Nanobody design against a Halovivax DUF7529 family protein

This site on the Halovivax DUF7529 family protein poses a problem of mixed chemistry. An acidic helix lies beside a strand carrying aromatic and basic side chains, with hydrophobic residues among them, so a binder must accommodate both signs of charge while burying nonpolar surface. All structures and binding effects here are predictions from modelled interfaces, not measurements.

Target sequence: MTTDRGPDDEPSADGGPDDSSPWAELLADAESIADEYRADGWTVERLRTRDVAPWRTDEEPAGDDAAGGFLTLVGDESFDEIEARVAEGTFASAEVYRRRVGDAVLAIAVELDAPTETAVVVPLYYRPEEARAALDAAGAAGELQVRVRPEGRDDWLTFVHDDPELFEPDDPR

Starting nanobody sequence: DVQLQASGGGSVQAGGSLRLSCVASQNIERFYGMGWYRQVPGSQRERVALIFRGLIAYAGSVEGRFTISRDNAKNSIYLQMNNLKPEDSAVYYCRAKNDNSYWGQGTQVTVSS

The two are predicted to dock like this:
Amino acid sequence: MTTDRGPDDEPSADGGPDDSSPWAELLADAESIADEYRADGWTVERLRTRDVAPWRTDEEPAGDDAAGGFLTLVGDESFDEIEARVAEGTFASAEVYRRRVGDAVLAIAVELDAPTETAVVVPLYYRPEEARAALDAAGAAGELQVRVRPEGRDDWLTFVHDDPELFEPDDPR
Amino acid sequence: DVQLQASGGGSVQAGGSLRLSCVASQNIERFYGMGWYRQVPGSQRERVALIFRGLIAYAGSVEGRFTISRDNAKNSIYLQMNNLKPEDSAVYYCRAKNDNSYWGQGTQVTVSS
């Protein structure tokens, strides 16, 4: 298994035609996860992520007002579809899948709303060293935020994760 | 005709460690999902740890304490459980998945305070 598409920048949802890249593999795995939920009768939207960046509200990691996580960028039409899909739900639970590839983490956040049986599958890609401040802020807050934004306008949705440690690449021993 | 044999349960004091093993009767590379679930009486079965293709997922309650691993040569998956707590007490089941879902028999883990 080889790839010539490295994570030299923030990931792109359209990783290109060289489908052996780690990002392409992650997108295929995300679709497989989505298919598992669909087989169980869930409505599932897989985010067409065009970019991912670590994000935090505060330059000084401190206190219970700190917030951190990831900002994901999607096309305007994809955002409208997601917004409509999640309108009736609270998305109070989530699952996090991850794999380390070199100095990067490939992750999938599965946002779940059991009452409406709706899931949003969010592919992510980050280098822990570039995400350190965001992850520290999320840890201090006791929650991690996955934000979704459209490219063409100033709007967003937020998914909250109660277990920010699931995004950490290193397990303490 | 897939058999999964789970073992390694037992009784330990809080803070202790156990390692669960699950041996498959067939080559585990044929499954795209393998993992551990747990159940206490009267509750739904809870996913603890999963290897799905090349990805790993943990329940938030066990992150940092439990490690799932796979050994293809031994047709086995493992769950290393460190810093065990009384709330980890349950029957643990291994699961393997392809087009079908296969479950092992449970192994009891009991953590005393």

Numbering is sequential along each chain rather than by an antibody scheme. At the start, the binder's CDR2 spans the target's helix (Leu26 to Glu36) and strand (Glu95 to Arg99). Binder Tyr32 in CDR1 and Lys97 in CDR3 meet target Glu36, while framework Arg47 and Glu63 pair with target Glu95 and Arg98. Each candidate makes substitutions in the baseline, the best binder so far, and is compared with it.

1. Binding is evaluated for Ala57Ser in CDR2, which is predicted to help. Alanine packs against target Tyr97; serine keeps that contact and adds a hydrogen bond to the backbone of target Val96. A small hydroxyl plausibly satisfies the strand's edge without crowding it. Binder Arg47 also gains packing against target Glu95. Ser57 is carried forward.

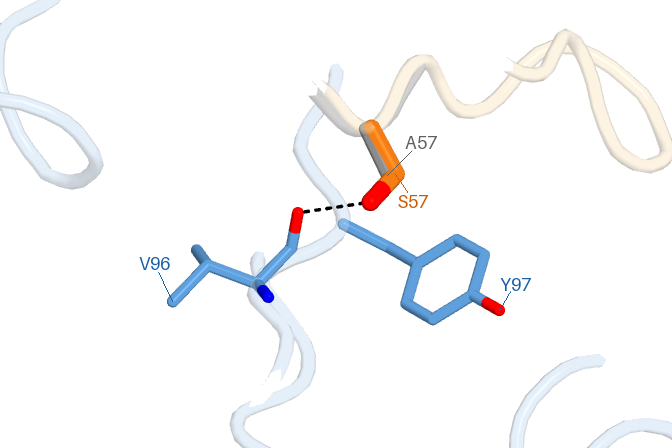
Ala57Ser beside target Val96 and Tyr97, with the old side chain gray, the new one orange and target residues blue. These views use one predicted model apiece and draw its polar contacts as dashes; the text follows the consensus of the predictions, so the two can differ.

2. The predicted effect of Arg30Asn, Ser57Lys and Asn98Asp on target engagement is a large reduction. No reliable pose emerges. Binder positions 30 (CDR1) and 98 (CDR3) have no consistent target contact in the baseline, so suspicion falls on Lys57, which puts a long cation where a small hydroxyl meets the target's strand. The baseline stands.

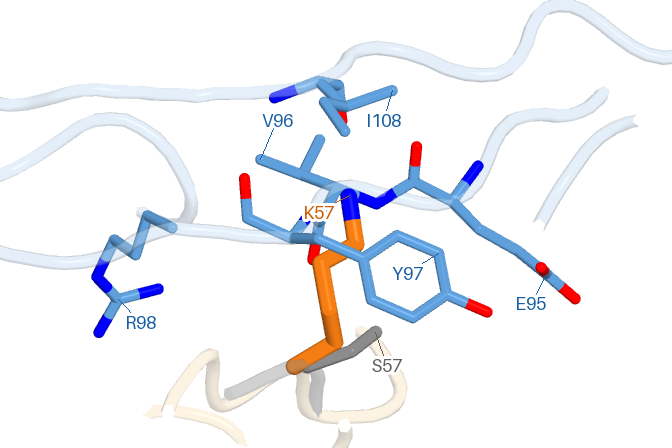
Ser57Lys laid onto the earlier pose, near target Val96, Tyr97 and Arg98.

3. I'd call Tyr58Asp in CDR2 a heavy loser for predicted binding. The complex cannot be modelled with confidence, although tyrosine only grazes target Val96, Arg98 and Leu166. Such light contacts do not explain the loss; the ring may support the binder's own structure. Tyr58 stays.

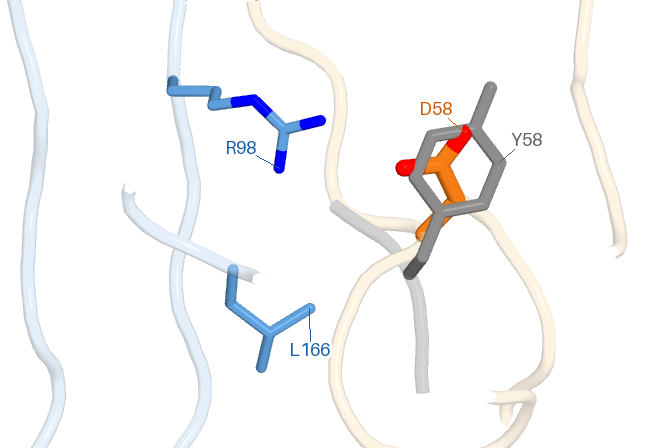
Tyr58Asp laid onto the earlier pose, near target Arg98 and Leu166.

4. Taken together, Leu55Gln, Ile56Met and Lys97Gly appear to disfavor predicted binding strongly. No dependable pose results. In the baseline, CDR2's Leu55 nestles between helix and strand against target Leu26, Asp29, Tyr97, Arg98, Arg99 and Ile108, a pocket probably ill suited to a polar amide. Binder Ile56 bonds backbone to backbone with target Arg98, which methionine could also do, but Gly97 cannot keep the salt bridge to target Glu36. None is kept.

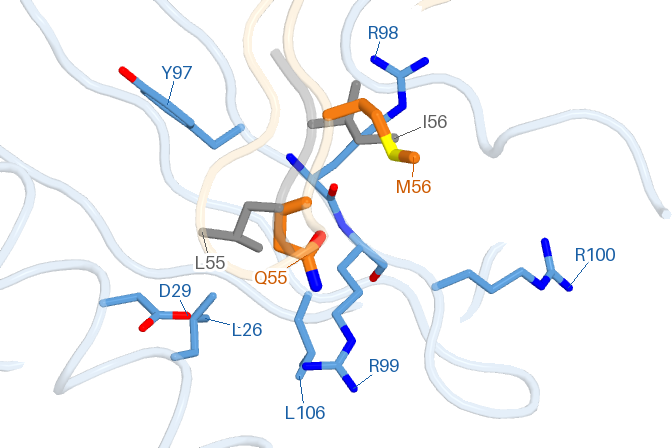
Leu55Gln and Ile56Met laid onto the earlier pose, near target Leu26, Tyr97 and Arg98.

5. Against the baseline, Arg53Tyr, Leu55Gly and Lys97Arg sharply lower predicted affinity. The binder finds no convincing placement. Glycine would leave the leucine's pocket empty, and tyrosine replaces a CDR2 arginine that salt-bridges to target Asp29 and hydrogen-bonds to target Ser32. Arg97 at least preserves the charge facing target Glu36. The cavity is a likely cause, though it is not isolated. The baseline is unchanged.

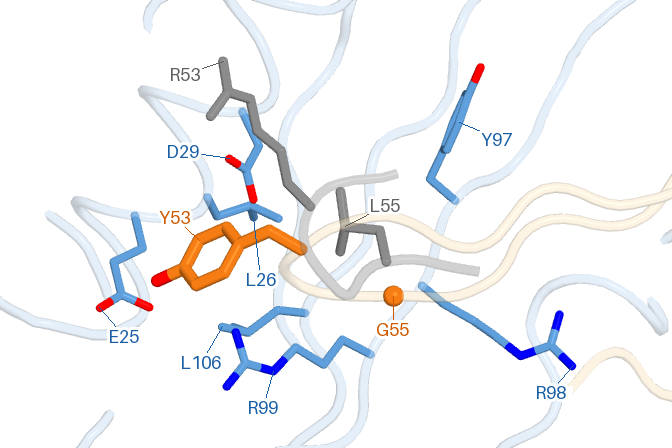
Leu55Gly and Arg53Tyr laid onto the earlier pose, near target Leu26, Asp29 and Tyr97.

6. Binding is evaluated for Gly54Glu, Asn98Asp and Ser101Asp, which together are predicted to help. In CDR2, glycine hardly reaches target Arg99, whereas glutamate packs against it and brings a complementary charge. Neither CDR3 aspartate makes a lasting target contact. Binder Phe52 gains packing on target Asp29, while Arg53 loses packing on target Ser32 and Lys97 loses its salt bridge to target Glu36. Glu54 is a plausible contributor, but the credit is shared and all three are carried forward.

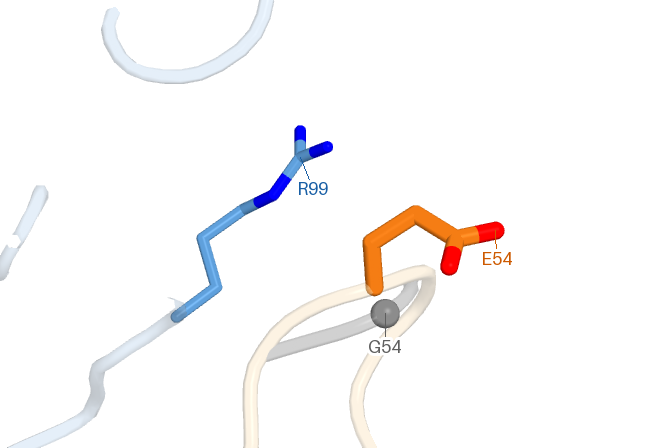
Gly54Glu beside target Arg99.

7. The predicted effect of Glu54Asp, Leu55Ile and Ser57Asn on engagement is a steep drop. No trustworthy pose remains, conservative as these CDR2 substitutions look. Aspartate shortens the reach toward target Arg99, isoleucine branches closer to the backbone in the pocket, and asparagine adds bulk beside target Val96. Shape may matter here as much as chemical class. All three are dropped.

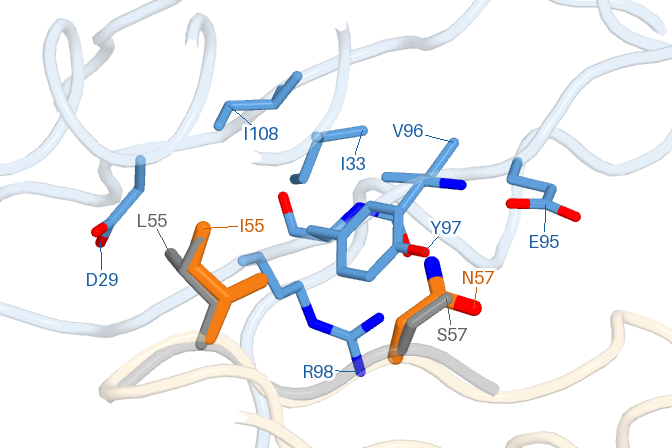
Leu55Ile and Ser57Asn laid onto the earlier pose, near target Asp29, Val96 and Tyr97.

8. I'd call Leu50Phe, Leu55Pro and Ile56Thr a loser by a wide margin for predicted binding. The modelled placement is unreliable. Phenylalanine enlarges a CDR2 residue resting on target Tyr97. Proline would fill less of the pocket and constrain the backbone right beside position 56, which hydrogen-bonds to target Arg98, so the strand pairing may suffer too. The baseline holds.

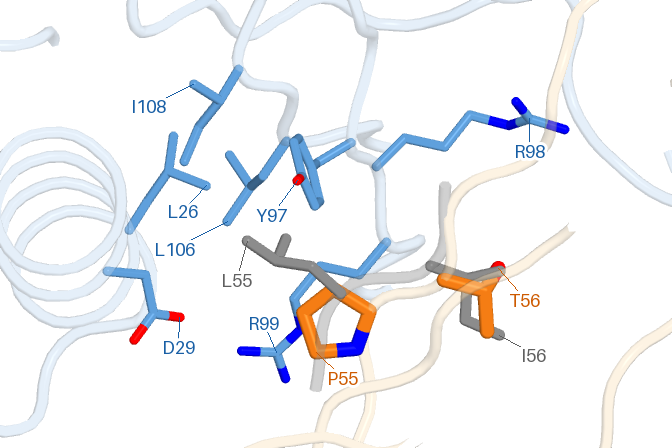
Leu55Pro and Ile56Thr laid onto the earlier pose, near target Leu26, Tyr97 and Arg98.

9. As a group, Leu55Arg, Ile56Val and Ser57Ala appear strongly unfavorable for predicted binding. No credible complex forms. Ala57 gives up the hydrogen bond to target Val96, but the starting design docks with alanine there, and Val56 is a modest trim. The likelier trouble is Arg55, which would bury a positive charge next to target Arg98 and Arg99. None is adopted.

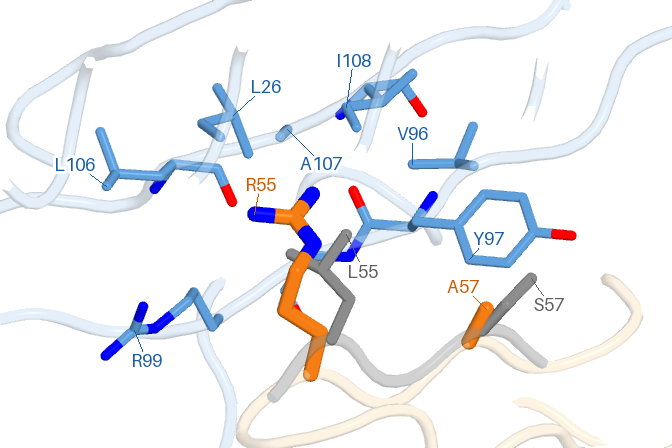
Leu55Arg and Ser57Ala laid onto the earlier pose, near target Val96, Tyr97 and Arg99.

10. Relative to the baseline, Leu50Met, Arg53His and Leu55Met lower predicted affinity. Met50 still rests on target Tyr97, and His53 touches target Asp29 without arginine's salt bridge. Met55 stays in the pocket, losing target Asp29 and reaching Ala107 and Ile108. A flexible hydrophobe there seems compatible with the pose, but the loss cannot be assigned to one substitution. The baseline remains.

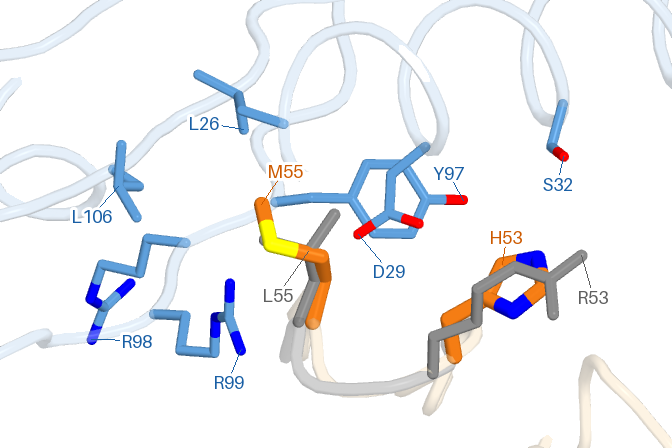
Leu55Met and Arg53His near target Leu26, Asp29 and Tyr97.

11. Binding is evaluated for Glu54Gln, which is predicted to hurt. Glutamine keeps the packing on target Arg99 and even adds hydrogen bonds to it and to target Glu25. Since the two side chains are nearly the same shape, I infer that a negative charge near the arginine is worth more than those bonds. Glu54 stays.

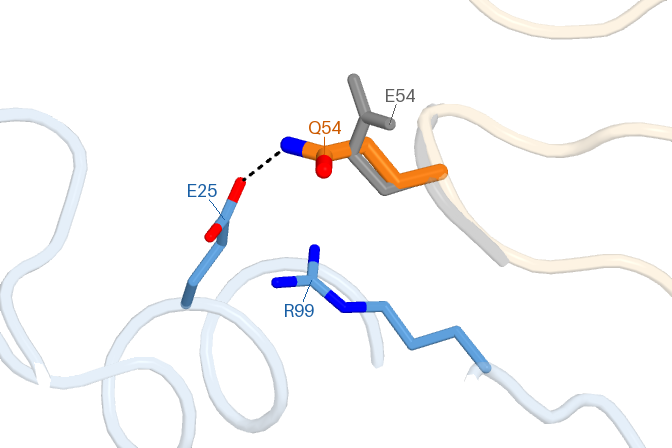
Glu54Gln beside target Glu25 and Arg99.

12. The predicted effect of Phe52Pro, Leu55Glu and Ser57Thr on engagement is a severe reduction. The pose becomes uncertain. Proline removes a CDR2 ring lying across target Asp29, Ser32, Ile33 and Tyr97. Glutamate puts an acid into the pocket next to target Asp29, and threonine adds a methyl against the strand. Any of these could contribute, and none is kept.

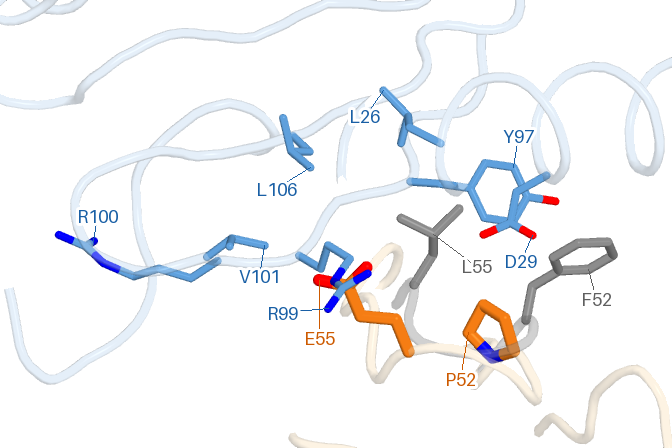
Leu55Glu and Phe52Pro laid onto the earlier pose, near target Leu26, Asp29 and Tyr97.

13. I'd call Phe52Ser, Arg53Lys and Ile56Phe a major loser for predicted binding. No pose is well supported. Lysine retains the charge facing target Asp29, and position 56 binds target Arg98 through its backbone. That points tentatively to Ser52, which is too small and polar to cover target Ile33 and Tyr97. The baseline stands.

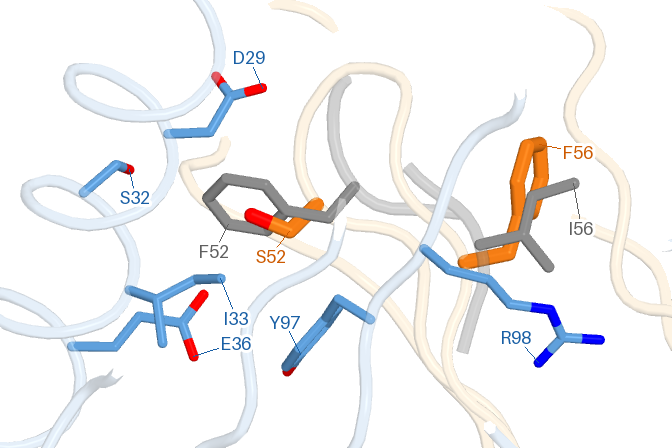
Phe52Ser and Ile56Phe near target Ile33, Tyr97 and Arg98.

14. Taken together, Gly33Leu, Arg53Asn and Asp98Asn appear to favor predicted binding. Asn53 still packs on target Asp29 and trades the salt bridge for a hydrogen bond, so a positive charge is not required there. Binder positions 33 (CDR1) and 98 have no regular target contact before or after. Binder Lys97 regains its salt bridge to target Glu36, perhaps because the neighboring aspartate no longer competes for it. No single cause is isolated, and all three are carried forward.

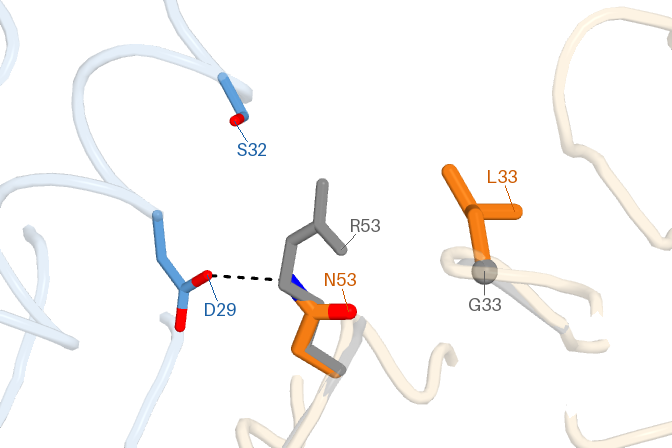
Arg53Asn and Gly33Leu, shown with target Asp29 and Ser32.

15. Against the baseline, Tyr32Ser, Glu54Leu and Leu55Val greatly lower predicted affinity. Binder Ser32 loses tyrosine's hydrogen bond and packing with target Glu36. Val55 no longer reaches target Leu26, Arg99 or Ile108, while Leu54, now uncharged, spreads onto target Leu26, Val101 and Leu106. New backbone hydrogen bonds form to target Asp29 and Arg99, and binder Leu33 and Arg95 pick up target Glu36, but both framework anchors lose some packing. The interface seems to rearrange without recovering what it gives up. The baseline holds.

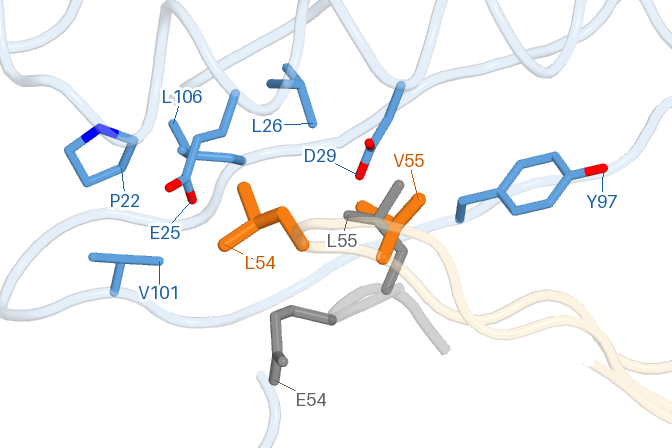
Leu55Val and Glu54Leu near target Leu26, Asp29, Tyr97 and Leu106.

16. Binding is evaluated for Leu55Phe, which is predicted to hurt. The ring keeps all of leucine's partners and adds target Leu106, while binder Phe52 shifts its packing from target Asp29 to Glu36. The pocket admits a larger hydrophobe, but apparently at some cost to the surrounding fit. Leu55 stays.

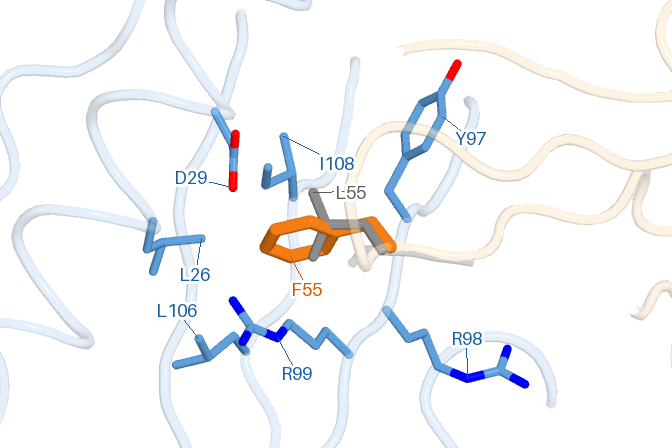
Leu55Phe among target Leu26, Tyr97, Leu106 and Ile108.

17. The predicted effect of Phe52Leu, Glu54Tyr and Leu55Pro on engagement is a large reduction. As with the earlier proline at 55, no reliable pose emerges. The candidate also gives up the aromatic cover over target Ile33 and Tyr97 and the acid beside target Arg99, so the causes cannot be separated. It is set aside.

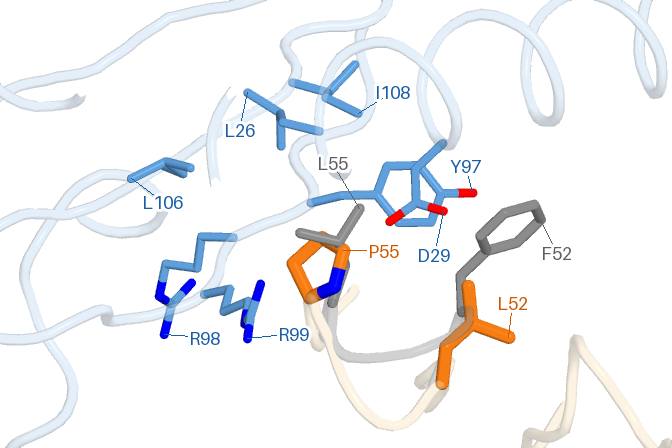
Leu55Pro and Phe52Leu laid onto the earlier pose, near target Leu26, Asp29 and Tyr97.

18. I'd call Tyr32Pro, Phe52His and Ile56Phe a loser for predicted binding. Binder Pro32 and Lys97 both lose their hold on target Glu36. His52 hydrogen-bonds to that glutamate and still packs on target Ile33 and Tyr97, but leaves target Asp29 and Ser32. Phe56 keeps the backbone bond to target Arg98, which supports suspecting Ser52 in candidate 13. The weaker grip on the helix probably explains this loss. None is kept.

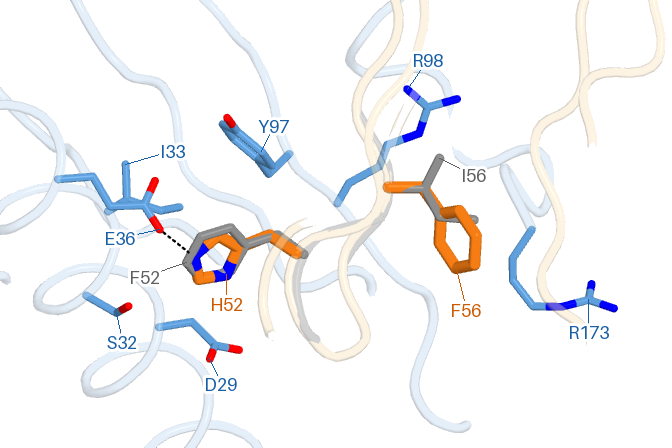
Phe52His and Ile56Phe near target Ile33, Glu36, Tyr97 and Arg98.

The best design is candidate 14, which carries Gly33Leu, Arg53Asn, Gly54Glu, Ala57Ser and Ser101Asp. Its interface is modelled with confidence, and its predicted binding is far better than the start's.

Final nanobody sequence: DVQLQASGGGSVQAGGSLRLSCVASQNIERFYLMGWYRQVPGSQRERVALIFNELISYAGSVEGRFTISRDNAKNSIYLQMNNLKPEDSAVYYCRAKNDNDYWGQGTQVTVSS

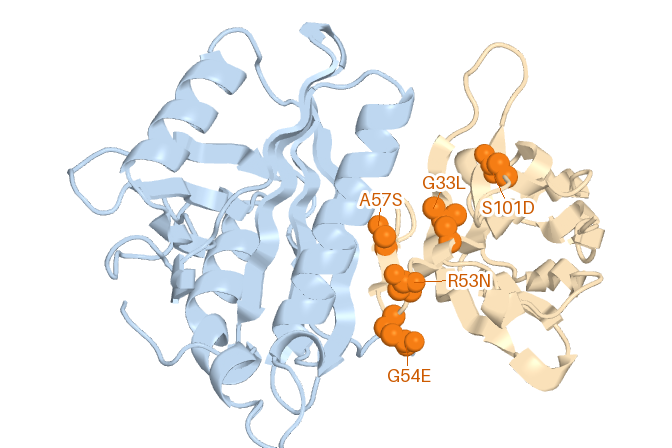
The whole final complex, with the target pale blue, the binder pale orange and side chains that differ from the start as orange spheres.

The predictions favor a binder whose CDR2 fits closely between the target's helix and strand. They favor leucine at binder 55 in the pocket around target Leu26, Tyr97 and Ile108, and phenylalanine at 52 over target Ile33 and Tyr97. Position 56 pairs its backbone with target Arg98, and a small hydroxyl at 57 bonds to the backbone of target Val96. Glutamate at 54 suits target Arg99, while neutral asparagine at 53 suffices for target Asp29. Around this core, the best model holds target Glu36 with binder Tyr32 and Lys97, and target Glu95 and Arg98 with binder Arg47 and Glu63.

The predictions argue most directly against enlarging Leu55 to phenylalanine, neutralizing Glu54 and replacing Tyr58 with aspartate, each tested alone. Every other replacement at 55, every replacement of Phe52 or Tyr32, and anything larger than serine at 57 also appears only in losing candidates, though always with other substitutions. At this site, extra contacts do not reliably improve predicted binding when they come at the expense of shape or charge complementarity.